Student: What is the starting design, and how does it sit on its target?

The target is the MmcQ/YjbR family DNA-binding protein from Oenococcus oeni: MTNISLKSRIEHFQDFGNHLPHAKVYYREDWETLYFDLAGKMFGVMSLNAADNATVTLKGQPEANATLCEMYRDISAGYHMNKKHWIFIKLSTDELSDQEIEKMIENSYSLVFSNLSLSIRKSFAKVK

The binder is a nanobody, numbered sequentially along its chain: QVQLAESGGGLVQPGGSLRLSCSASGGNFYAMGSGWYRQAPGKQRELVASIINLDGIRTNYADSVKGRFTISRDNVEKRVYLEMNNLKPEDTAVYYCNAFYDGDDYWGQGTQVTVSS

Here is the predicted structure of the unmutated complex.
């Protein structure tokens, strides 16, 4: 994958994340990475720079994460995080389509959403 | 649950040096990011230095401390350090250790650094 195609993929997933309800994807200067934020909780981080080592890190159910790591060479456990709950996806992958990665982003978002306090979740339901 | 503790603060003359240490207890300390922040009286907390292990090991420094401060990490001892050299009165602040682990930020209680004649 070229750096131009990889840059487009990064921009696409940033835009995709920004369109999830109440989510924001923004640059965190302290980590020098794109941060996927839902009500102050992370549901992902993504490399800003379009390089071969660029990744997106997403939350998933432990059993599903283990299956993904077995199925794909471009998915690995988040060794510097809770390994059961986080996976790294290589963004230069040709094993995974953008649509497959979008579903993983949505799944990460949903897991974080379900763990938000009831008060916060109710406040989101009031905003149409 | 992760708990962070800072040590190594104190009173030092201008031009002096200090080494801050941050230790973690509870949980797995393989944090995606660790850092040092400081807060002077009447000011907002600001980034001093960070070390990130996401897509390679990277460090980041506030402009005001570049060339004088060095962040490092000891994975065996599960510690993060801030080496502070050529200290100036404007470095006076409470210094806080931070770690990002498992989707959450964790903070220490802070250690006072005072640079005065």

Tutor: Every structure and outcome here comes from computation, not from an assay. The binder's CDRs and framework gather around the target's D30–W31 loop. Binder M32, I52 and F100 lie against target W31, while binder R58, D104 and D105 form salt bridges with target E32, K41 and R28, respectively.

Student: The first trial is S50->L, in CDR2, where the serine hydrogen-bonds to the backbone of target D30. Does it favour binding or disfavour it?

Tutor: It strongly favours predicted binding and becomes the incumbent, the design to beat. Leucine rests against D30, and binder N60 picks up a hydrogen bond to that backbone. Filling space here probably matters more than keeping the hydroxyl.

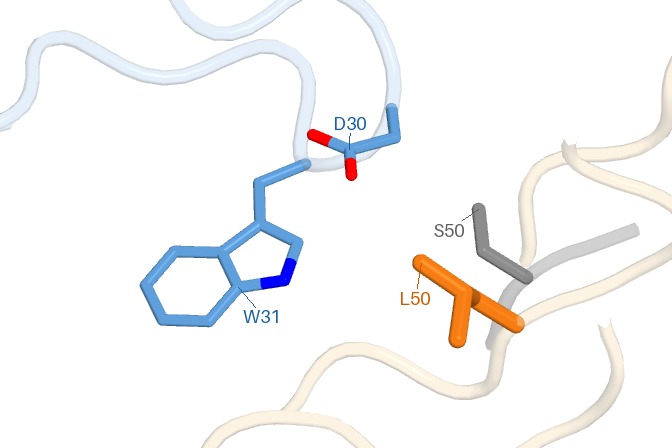
S50->L beside target D30 and W31, with the old side chain gray, the new one orange and target residues blue. Dashes in these pictures mark polar contacts in a single prediction; the text goes by what most predictions agree on, which may be fewer bonds.

Student: I52, also in CDR2, lies against target W31. Would you expect I52->T to destabilise the complex?

Tutor: Yes, the prediction is far worse, with no reliable pose. Threonine is smaller and more polar, so it probably covers the tryptophan poorly.

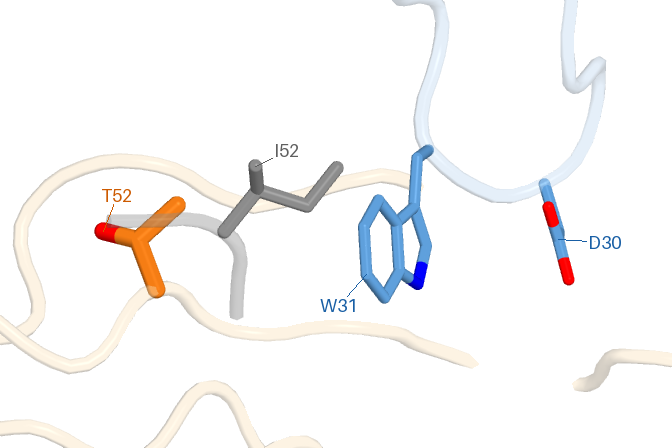
I52->T overlaid on the earlier pose, near target D30 and W31.

Student: Binder N53 touches target Y79. Is N53->D tolerated without loss of affinity?

Tutor: No, predicted affinity falls sharply, and the binder has no dependable placement. The added charge may be unsatisfied in this design, but there are no contacts to confirm that.

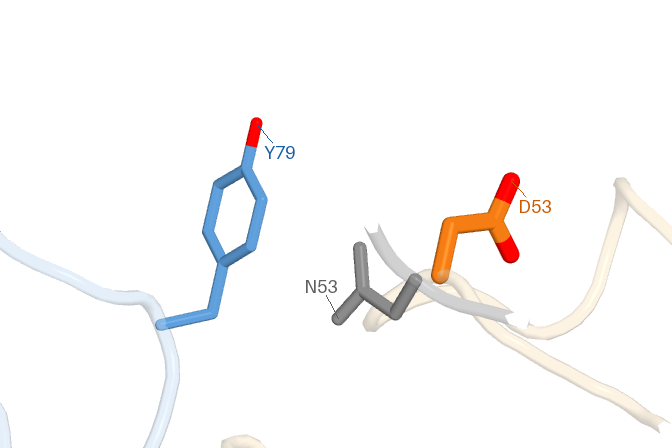
N53->D overlaid on the earlier pose, near target Y79.

Student: N53->R/F100->S changes that same asparagine and a CDR3 ring touching target W31 and M42. Does it impair binding?

Tutor: Yes, predicted binding is badly impaired, and no convincing pose emerges. Neither swap can be blamed separately.

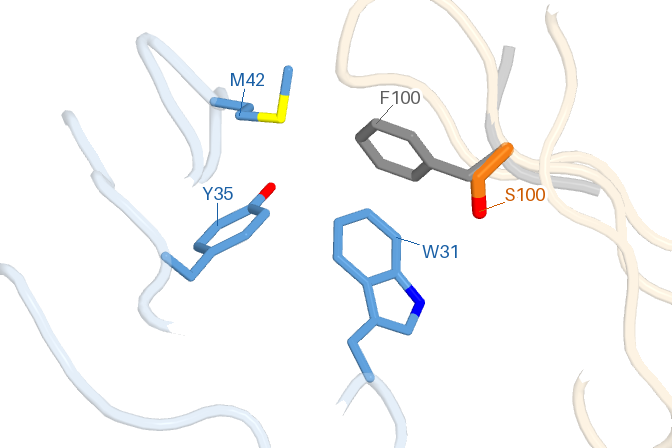
F100->S overlaid on the earlier pose, near target W31, Y35 and M42.

Student: D55 in CDR2 hydrogen-bonds to target S47. Does D55->P favour binding or disfavour it?

Tutor: The prediction disfavours it, so the incumbent stays. Proline meets target T55 and F88 but loses the hydrogen bond, and its rigid backbone may suit this loop poorly.

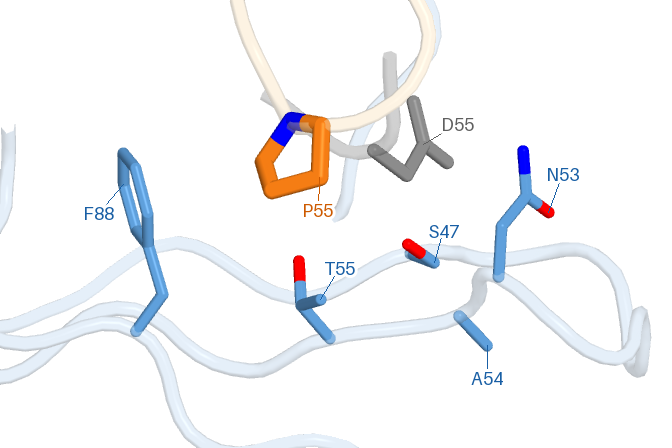
D55->P among target S47, T55 and F88.

Student: Would you expect F100->N alone to destabilise the complex, given the ring's contacts with target W31 and M42?

Tutor: No, the complex is predicted to be more stable, and this is the new incumbent. Asparagine keeps only W31, but binder D102 gains a salt bridge to target K59, and binder D55 moves from target S47 to T55 and F88. The benefit may come from how the loops settle around it.

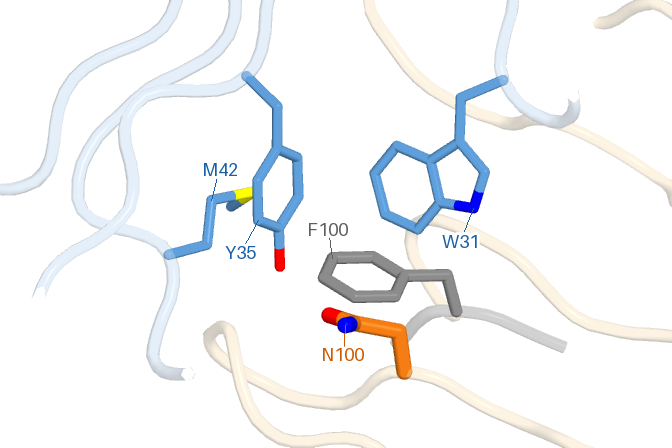
F100->N beside target W31, Y35 and M42.

Student: Back to binder I52, against target W31. Is I52->Y tolerated without loss of affinity?

Tutor: No, much of the predicted affinity is lost. Tyrosine still touches W31 and adds a hydrogen bond to target E32. However, binder R58 loses its bond to the W31 backbone, and binder D55 leaves target T55 and F88. Taken with the threonine result, this suggests a space closely fitted to isoleucine.

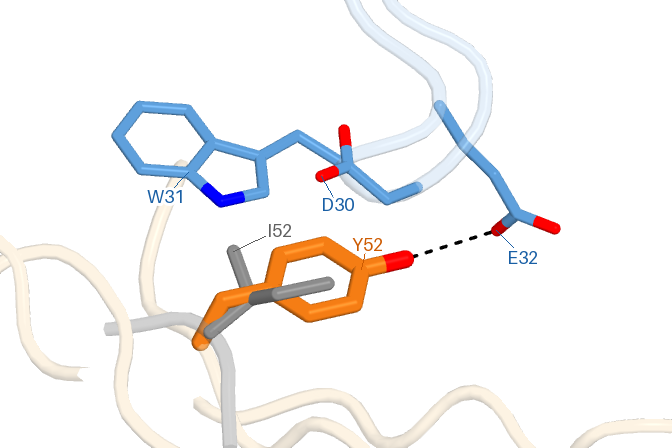
I52->Y beside target D30, W31 and E32.

Student: In CDR2, L50 now touches target D30 and W31, while R58 bonds to the W31 backbone and pairs with target E32. Does L50->H/R58->K impair binding?

Tutor: Yes, severely in the prediction. Histidine hydrogen-bonds to W31 but gives up D30. Lysine keeps the salt bridge but not the backbone bond, so matching arginine's charge may be insufficient. Either swap could be responsible.

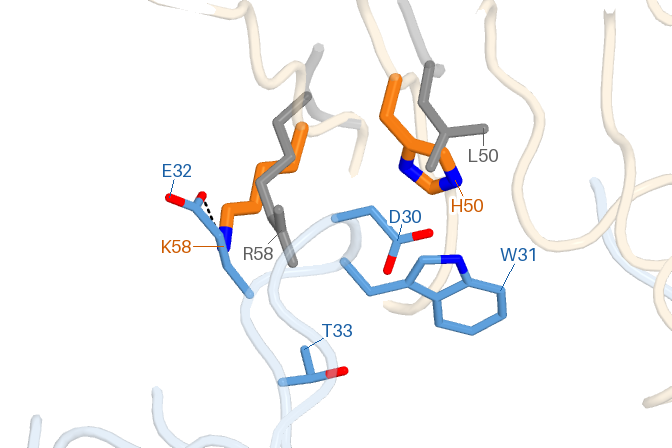
L50->H/R58->K near target D30, W31 and E32.

Student: A31 in CDR1 has no lasting target contact, and L50 still lies against target D30 and W31. Does A31->P/L50->S favour binding or disfavour it?

Tutor: It disfavours modelled binding, and neither swap is kept. Serine regains its bond to the D30 backbone, binder N60 loses its own, and proline makes no lasting contact. That fits the earlier preference for leucine, though proline may contribute.

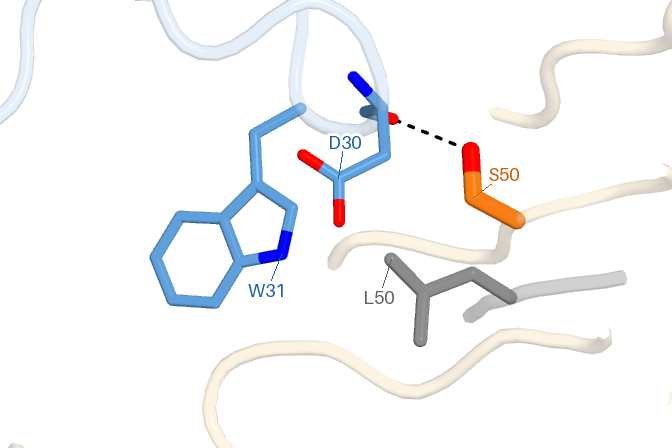
L50->S beside target D30 and W31.

Student: Binder N53 now hydrogen-bonds to the backbone of target H80, and binder D55 touches target T55 and F88. Would you expect N53->S/D55->A to destabilise the complex?

Tutor: Yes, it is likely greatly destabilised, with no trustworthy pose. Shortening both side chains may remove too much support from CDR2.

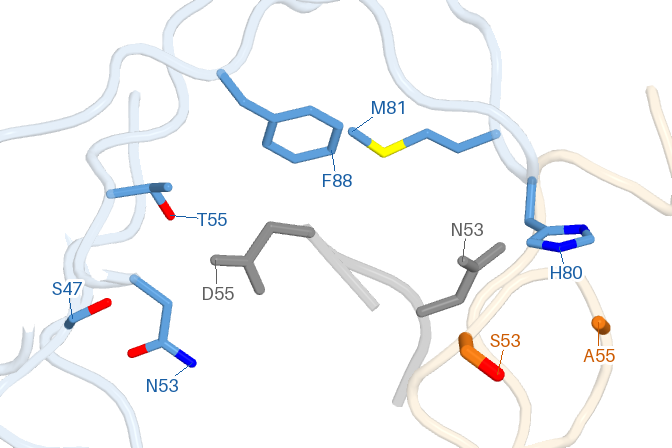
N53->S/D55->A overlaid on the earlier pose, near target T55, H80 and F88.

Student: G33 in CDR1 only grazes target W31, and binder D55 hydrogen-bonds to target T55 beside F88. Is G33->V/D55->E tolerated without loss of affinity?

Tutor: Yes, predicted affinity even improves, and both swaps enter the incumbent. Valine rests against W31, which binder L50 no longer touches. Glutamate keeps F88 without the hydrogen bond, and binder D102 reaches target H85. Valine plausibly fills a gap, but the credit cannot be divided.

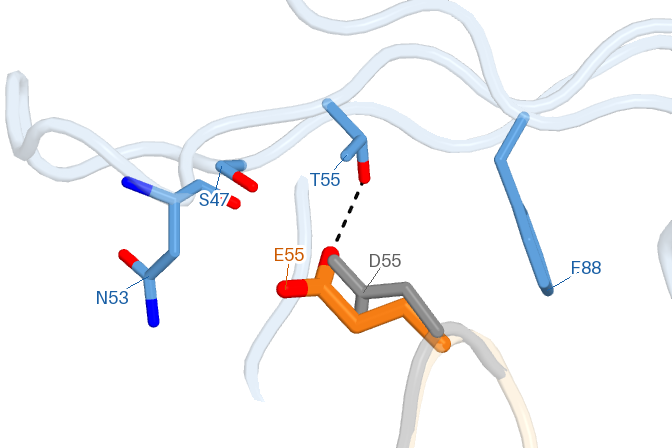
D55->E near target T55 and F88.

Student: Binder N53 is again by target Y79, I57 in CDR2 has no lasting contact, and D105 in CDR3 just brushes target W31. Does N53->D/I57->P/D105->E impair binding?

Tutor: No, it improves predicted binding, and all three are carried forward. D53 forms a salt bridge and a backbone hydrogen bond with target K83, and E105 pairs with target R28. P57 stays clear of the target, and binder D102 lets go of target H85. N53->D fares badly in the earlier design, so its value seems to depend on the swaps around it, perhaps because it now finds a positive partner.

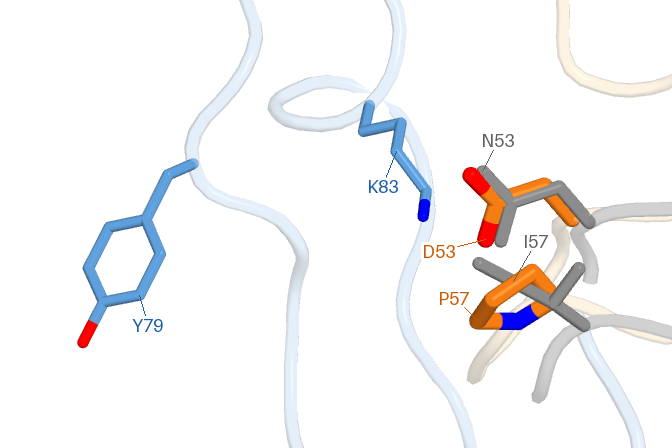
N53->D/I57->P with target Y79 and K83.

Student: Y30 in CDR1 lies against target H80 and bonds through its backbone to target N82, while binder N100 touches target W31. Does Y30->G/N100->W favour binding or disfavour it?

Tutor: Neither, the prediction suggests, so the incumbent stays. Glycine keeps the backbone bond but loses H80. Tryptophan adds contact with target Y35, while binder E105 loses target R28. Gains and losses may cancel.

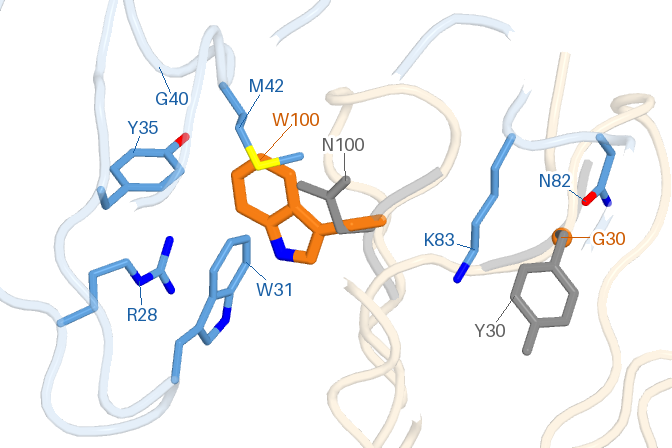
Y30->G/N100->W near target W31, Y35 and N82.

Student: Binder E55 rests on target F88. Would you expect E55->K to destabilise the complex?

Tutor: No, predicted stability stays about the same, and glutamate is retained. Lysine also rests on F88, so the carbon stretch of the side chain probably matters more than its charge.

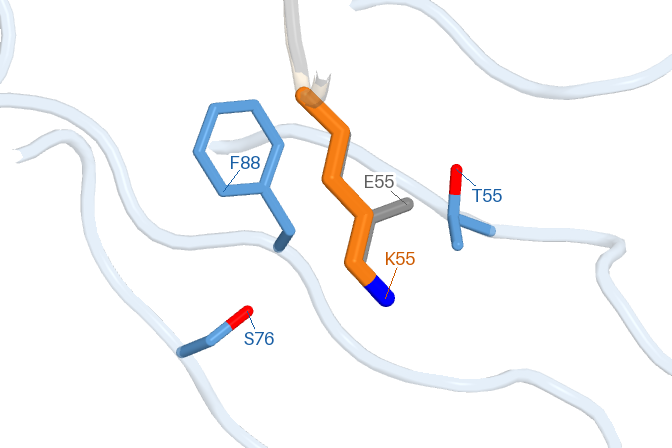
E55->K near target T55, S76 and F88.

Student: L54 in CDR2 touches target V45, and its backbone bonds to target K83. Is L54->V tolerated without loss of affinity?

Tutor: Yes, with predicted affinity about unchanged, so leucine stays. Valine keeps both interactions and also touches target T57. Either nonpolar side chain seems adequate.

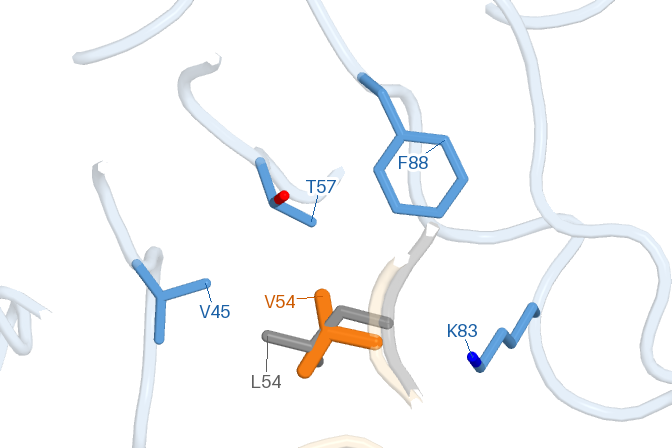
L54->V near target V45, T57 and K83.

Student: Which design is best overall?

Tutor: The one carrying G33->V/S50->L/N53->D/D55->E/I57->P/F100->N/D105->E. It has a confidently modelled interface and far better predicted binding than the start.

Its sequence is: QVQLAESGGGLVQPGGSLRLSCSASGGNFYAMVSGWYRQAPGKQRELVALIIDLEGPRTNYADSVKGRFTISRDNVEKRVYLEMNNLKPEDTAVYYCNANYDGDEYWGQGTQVTVSS

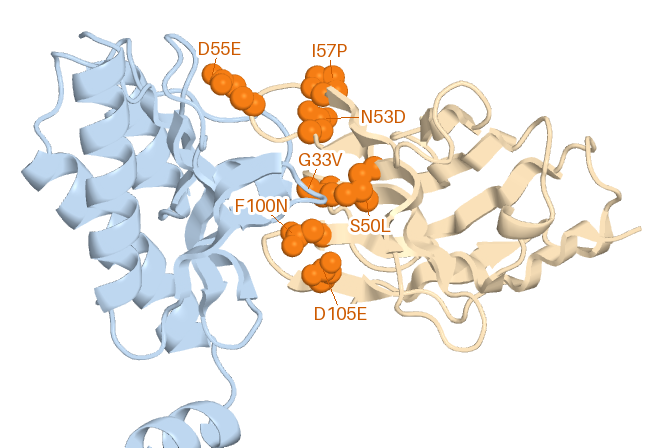
The final complex, with the target pale blue, the binder pale orange and side chains that differ from the start as orange spheres.

Student: What does this target want from a binder?

Tutor: The predictions favour a close fit around its D30–W31 loop. Binder L50 and framework Y37 and L47 meet D30, while binder V33, I52 and N100 meet W31. Leucine at 50 and isoleucine at 52 have the clearest support. Asparagine beats phenylalanine at 100, though a large ring is not ruled out. Binder R58 and N60 hydrogen-bond to the loop's backbone.

Around that centre, the favoured design matches charges: binder R58 with target E32, and binder D53, D102, D104 and E105 with target K83, K59, K41 and R28, respectively. None of these pairs is shown to help in isolation. Binder position 54 accepts leucine or valine against target V45, and 55 accepts a long side chain of either charge against target F88.

The predictions argue against threonine or tyrosine at 52, proline at 55, returning to serine at 50, and changing 50 and 58 together to histidine and lysine. They also urge caution at 53, where aspartate is favoured only in a design that pairs it with target K83.